Nanobody changes against a Photobacterium DUF4258 protein

A glutamine on one of the target's helices lay within reach of all three binding loops of the starting nanobody. The target was a DUF4258 domain-containing protein from Photobacterium, possibly a single domain of it. All structures and outcomes here came from computation, and none was measured.

Target sequence: MKIATTGGKLKTLLTQRSNLLFDLRHAKNRKEKDTTHRELGHVNNCISKLRSQPVVTEHAILRYLERVKGIDIIAIEREILNPKTIETINTHGIGPSKIPLSTVRGCRLVVDDKTVITVEVA

Starting nanobody: QVQLVESGGGLVQAEGSLRLSCLVSGDFFDVAILGWYRQAPGKQREFVARIYISGATDYADSVRGRFTISKDNSKKTLYLQMGSLQPEDTAVYYCRLNGERVYWGQGTQVTVSS

This is the structural model for those sequences.
């Protein structure tokens, strides 16, 4: 089961809006311009709907897990950034990569320039 | 986290039809631009079809009128209905999700015999 927060969807839609604004400025013909403009309108409407509702930030979710559910966030950080993971990150070049998390089967870390930005489970 | 699993490929005779499916894991299906790309042996991966967040569609000229892209938000599944297939449509077909970043499936082989 996969769970996405309303805040995560809003962030994604804002990225889509930014990309569409770029595309609109660089549209080569009427068809591209019209398609981009219509999509931008739809995305703006989706953003407006999400902003009209209560949201929970990722930080608030993290604190709820820590303070209410009793999850040890520092231990989780150490599990992700264990010595093998740190060694692997430090020996790979700059740029996006996916590396396995050796302590969790089927788990891969998505890394960009020494920052673990998300995790994937097969 | 996002995983894309393509299915529906196979061997088909010229003028035949196939329907490809791409099951998307995760909750970001409805905020992503989805598409199909293909790669024939020795060639670069090329655009086939795209479906926007709004549901609007766009096609490569080589497949326009023969292929139809669609999606089912409730099943988190992207489809490609391929009709009037020709040997030049032979390729590995990849599902693409363009959300906060780009994700690709592992591909499914489509082979069109004459």

Numbering runs sequentially along each chain, without an antibody scheme. Every change was made in the nanobody and judged against the baseline, the best design up to that step.

Step 1. G26D in CDR1 and R101K in CDR3 replaced residues that grazed target K2 and I117, respectively. The pair was predicted to bind better and became the baseline. Neither new residue held a steady contact, and binder D27 lost its hydrogen bond to the target's A4 backbone. The contacts did not explain the gain, and neither change could be credited alone.

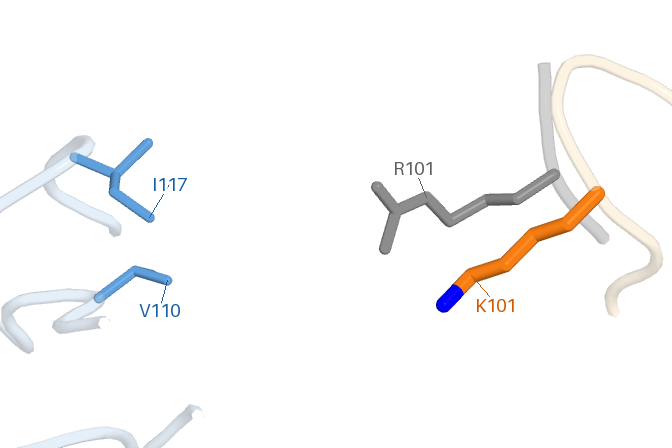
R101K near target V110 and I117, with the old side chain gray, the new one orange and target residues blue. The close-ups each come from a single predicted structure, whose polar contacts are dashed; the text counts only contacts that most of the models share.

Step 2. I33V shortened a CDR1 residue that rested against target Q16. The variant was predicted to bind worse. Valine hardly reached Q16, and binder I53 lost its backbone hydrogen bond to target E39, suggesting that isoleucine helped seat the neighboring loop too.

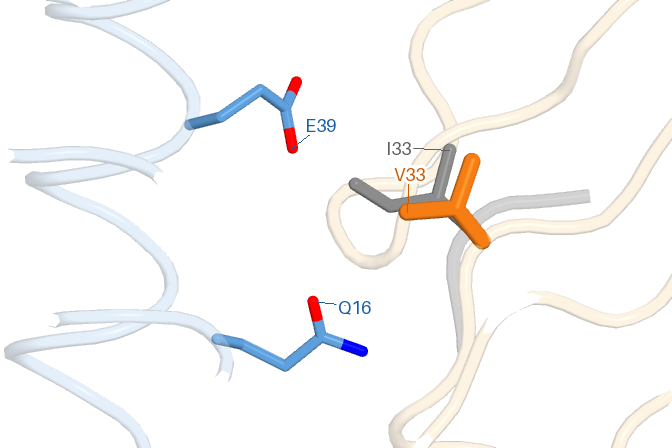
I33V with target Q16 and E39.

Step 3. G99Q added a side chain in CDR3, where glycine had brushed target T12, T15 and Q16. Predicted binding stayed about the same, and the change was not kept. Q99 made a backbone hydrogen bond to target N19, while binder F28 reached target T12 and binder I33 reached target L20. These additions brought no clear benefit.

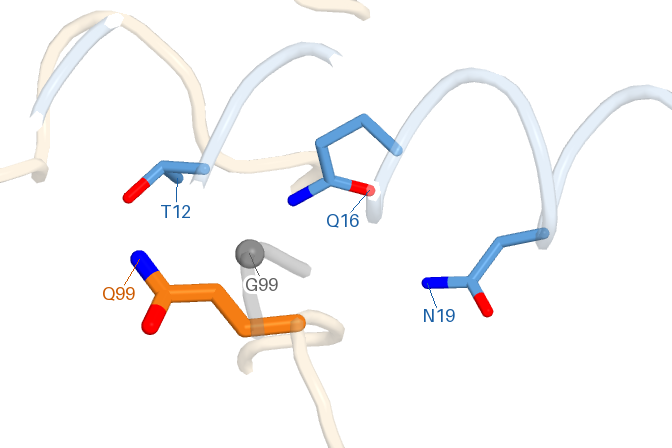
G99Q with target T12, Q16 and N19.

Step 4. I33L swapped the isoleucine lying against target Q16 for its isomer. This design was predicted to bind worse. Leucine, like valine, made only glancing contact, so shape probably mattered beyond hydrophobicity.

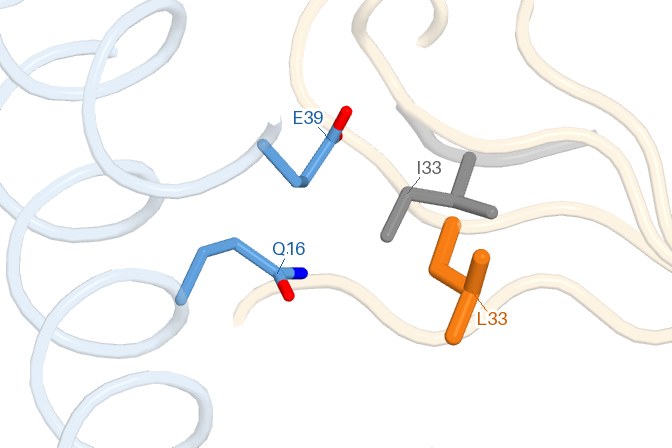
I33L with target Q16 and E39.

Step 5. I33L was combined with G99E, altering the contact with target Q16 and the glycine skimming T12, T15 and Q16. Together they were predicted to bind worse, and no reliable pose emerged. Leucine had already cost something alone, leaving the glutamate's share uncertain.

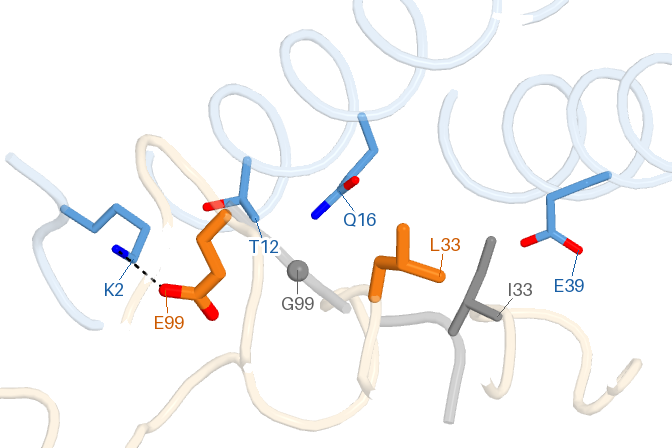
G99E and I33L with target K2, T12, Q16 and E39.

Step 6. D27R reversed the charge of a CDR1 residue touching target A4. Worse binding was predicted. Arginine instead lay against target K2 and formed a salt bridge with E58. Leaving A4, or bringing positive charge near K2, may have outweighed the new ion pair.

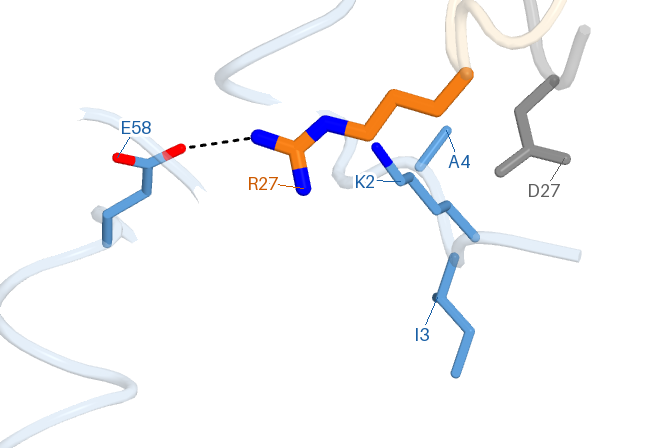
D27R with target K2, I3, A4 and E58.

Step 7. I53K replaced a CDR2 residue that nestled against target Q16 and H42 and hydrogen-bonded to E39 through its backbone. The variant was predicted to bind far worse and could not be placed with confidence. Despite the acidic E39 nearby, this spot probably suited a compact nonpolar side chain better than a long, charged one.

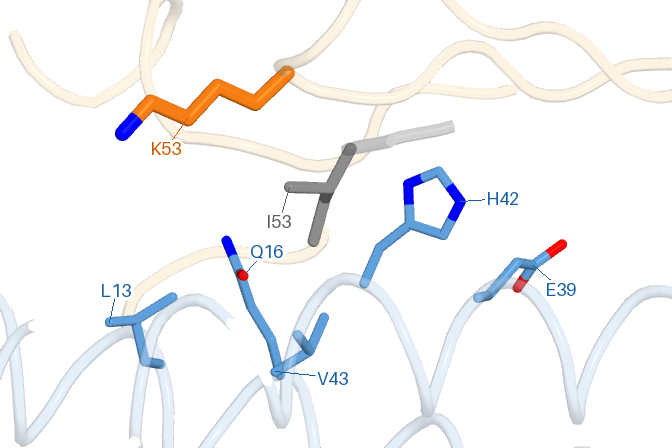
I53K with target L13, Q16, E39, H42 and V43.

Step 8. F28G removed the CDR1 ring covering target A4, G8 and K9. Without it, the nanobody was predicted to bind worse. Glycine kept no steady contact, although binder E100 gained a salt bridge with target K11. Small target residues such as A4 and G8 leave a shallow surface, which the ring likely filled.

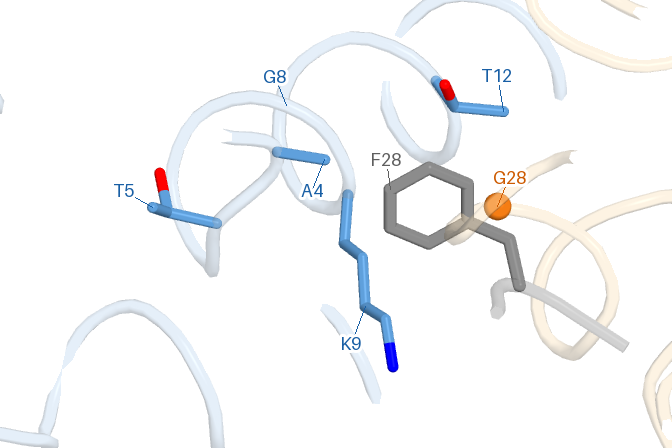
F28G with target A4, T5, G8, K9 and T12.

Step 9. Y52F removed the hydroxyl from a CDR2 tyrosine leaning on target T35 and E39, while G99D put an acid at the glycine beside T12, T15 and Q16. The combination was predicted to bind worse. With no dependable pose, and neither change tried alone, the cause stayed open.

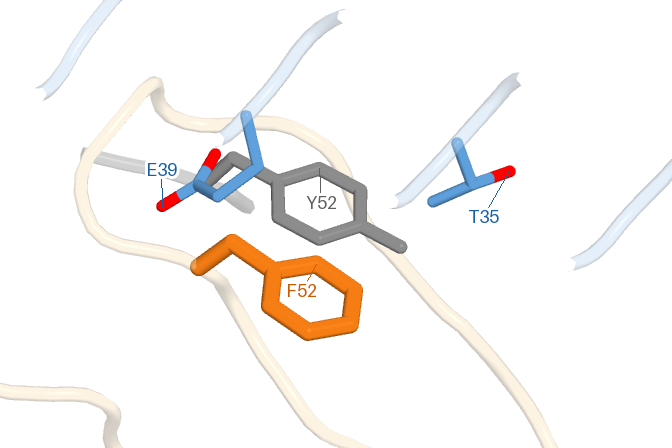
Y52F with target T35 and E39.

Step 10. D30N neutralized the CDR1 partner in a salt bridge with target K9, and N98F replaced a CDR3 residue whose backbone hydrogen-bonded to target Q16. The prediction was for far worse binding, with no trustworthy pose. Either the lost charge or the bulky ring could have been responsible.

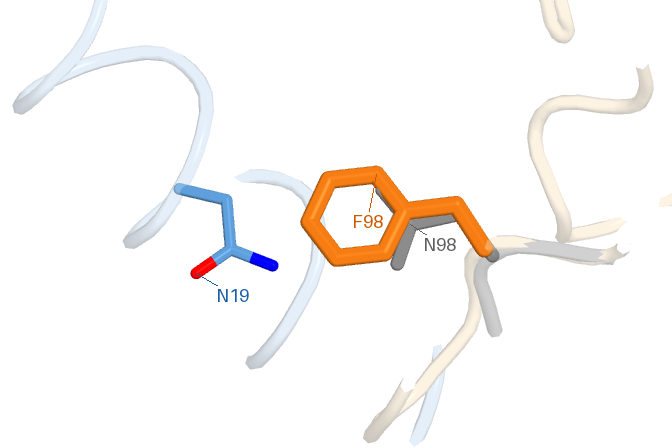
N98F near target N19, with the variant laid onto the earlier design's pose.

Step 11. F28E put an acid in place of the ring over target A4, G8 and K9. It was predicted to bind worse. Glutamate hydrogen-bonded to target T12, and binder E100 again paired with target K11, but these polar contacts apparently could not replace the ring's coverage.

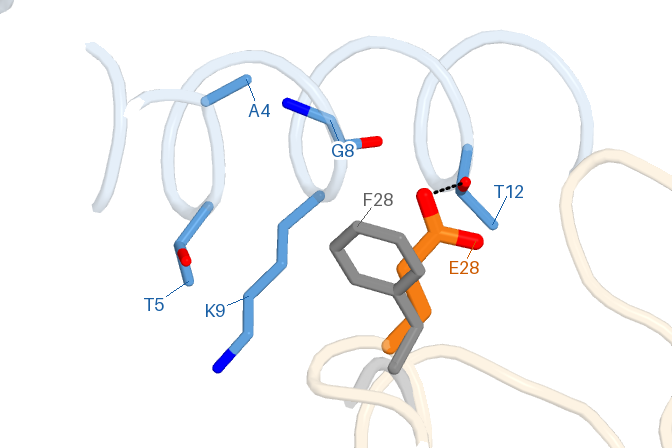
F28E with target A4, T5, G8, K9 and T12.

Step 12. D30Q removed the charge paired with target K9, and Y52R replaced the ring against target T35 and E39. This pair was predicted to bind far worse, and its placement was uncertain. As in step 10, losing D30's charge was a plausible cause, but the accompanying change confounded it.

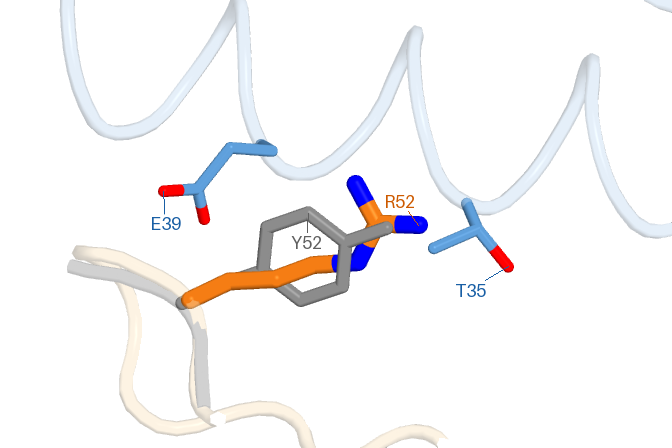
Y52R near target T35 and E39, with the variant laid onto the earlier design's pose.

Step 13. A32Q lengthened a CDR1 residue that had only skimmed target Q16. The design was predicted to bind far better and became the baseline, retaining G26D and R101K. Q32 hydrogen-bonded to Q16, while binder V31 gave up its backbone bond to that residue. Binder F28 gained target T12, binder I33 gained target L20, and the backbone of binder N98 bonded to target N19. Similar additions had made little difference in step 3, so the likelier cause was the new glutamine pairing, in which each amide can donate or accept hydrogen bonds.

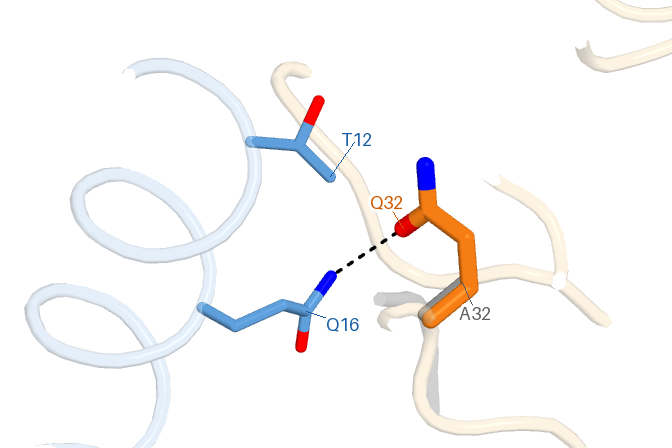
A32Q with target T12 and Q16, with the old binder laid onto the new pose.

Step 14. I33W enlarged the residue now resting on target Q16 and L20. Far worse binding was predicted. Tryptophan touched target N19, L20 and D23 but left Q16. Valine and leucine had also loosened that contact, pointing to a close fit for isoleucine.

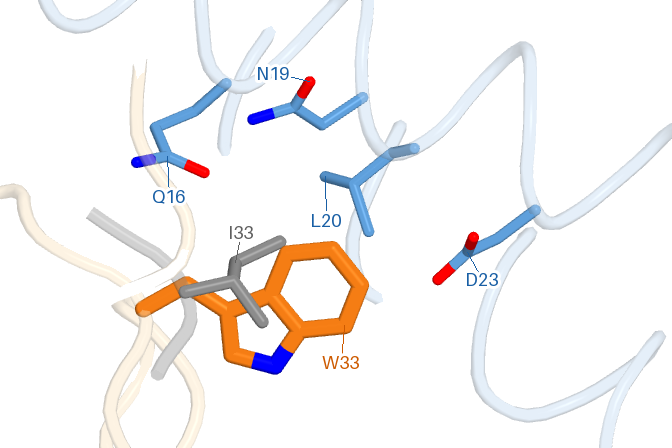
I33W with target Q16, N19, L20 and D23.

Step 15. F28I exchanged the ring spanning target A4, G8, K9 and T12 for a branched side chain. The variant was predicted to bind far worse. Isoleucine kept G8, K9 and T12 but lost A4. As with glycine and glutamate, the missing breadth of a flat ring was a likely cause.

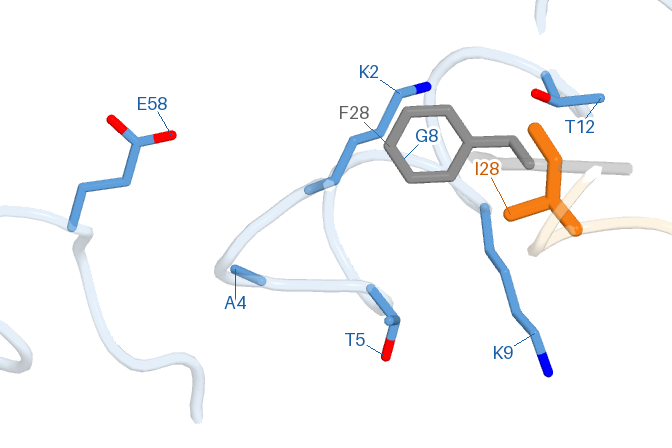
F28I with target K2, A4, T5, G8, K9, T12 and E58.

Step 16. S54L replaced a CDR2 serine that touched target H42 and hydrogen-bonded to E39 through both backbone and side chain. With leucine, the nanobody was predicted to bind far worse. The backbone bond survived and leucine lay against E39 and H42, but the hydroxyl's bond was gone. Binder Y52 gained target L20, binder V31 lost target K9, and binder D58 approached the like-charged target E32. Covering a carboxylate while removing its partner was probably costly.

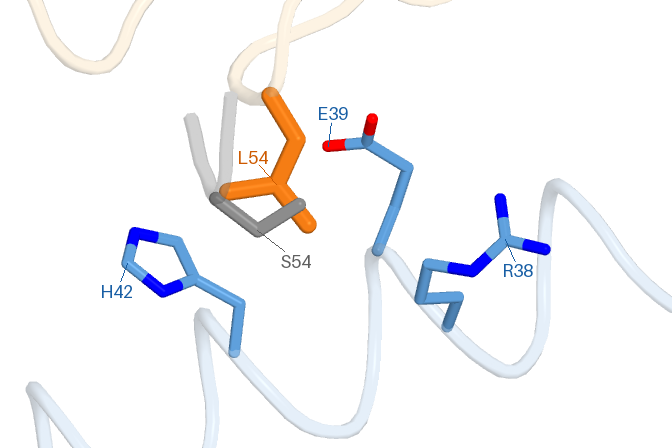
S54L with target R38, E39 and H42.

Step 17. Y52K substituted lysine for the tyrosine on target T35 and E39. It was predicted to bind worse. Lysine touched E39 without forming a salt bridge and lost T35, suggesting that the ring's surface was worth more than an opposite charge.

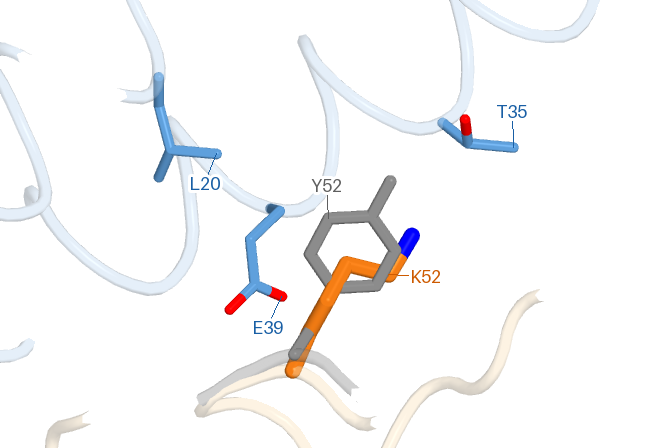
Y52K with target L20, T35 and E39.

The best design overall came from step 13 and carried G26D, A32Q and R101K. It was predicted to bind far better than the starting nanobody, with moderate confidence in the modelled interface.

Final nanobody: QVQLVESGGGLVQAEGSLRLSCLVSDDFFDVQILGWYRQAPGKQREFVARIYISGATDYADSVRGRFTISKDNSKKTLYLQMGSLQPEDTAVYYCRLNGEKVYWGQGTQVTVSS

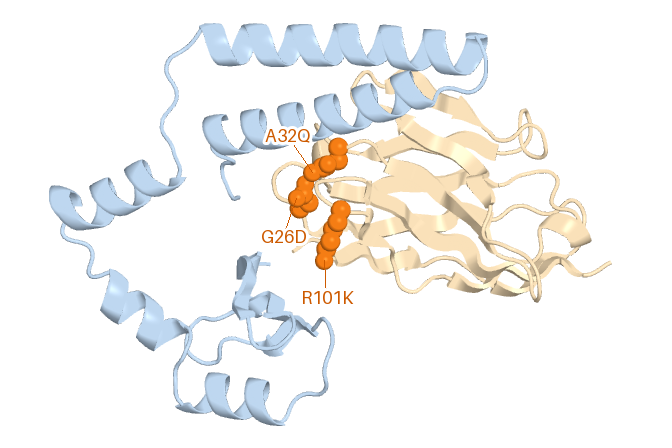
The whole final complex, with the target pale blue, the binder pale orange and side chains that differ from the start as orange spheres.

The predictions favored a binder built around target Q16, with glutamine at binder position 32 to hydrogen-bond to it and isoleucines at 33 and 53 fitted against it. They also favored phenylalanine at binder 28 across target A4, G8, K9 and T12, tyrosine at 52 against target T35 and E39, and a small hydrogen-bond donor, serine, at 54 for E39. Aspartate at binder 30, paired with target K9, looked worth keeping, though it was never changed alone. The predictions argued against reshaping I33, removing the rings at 28 or 52, putting a nonpolar bulk at 54, or adding positive charge at 27, 52 or 53 merely because a target glutamate lay nearby.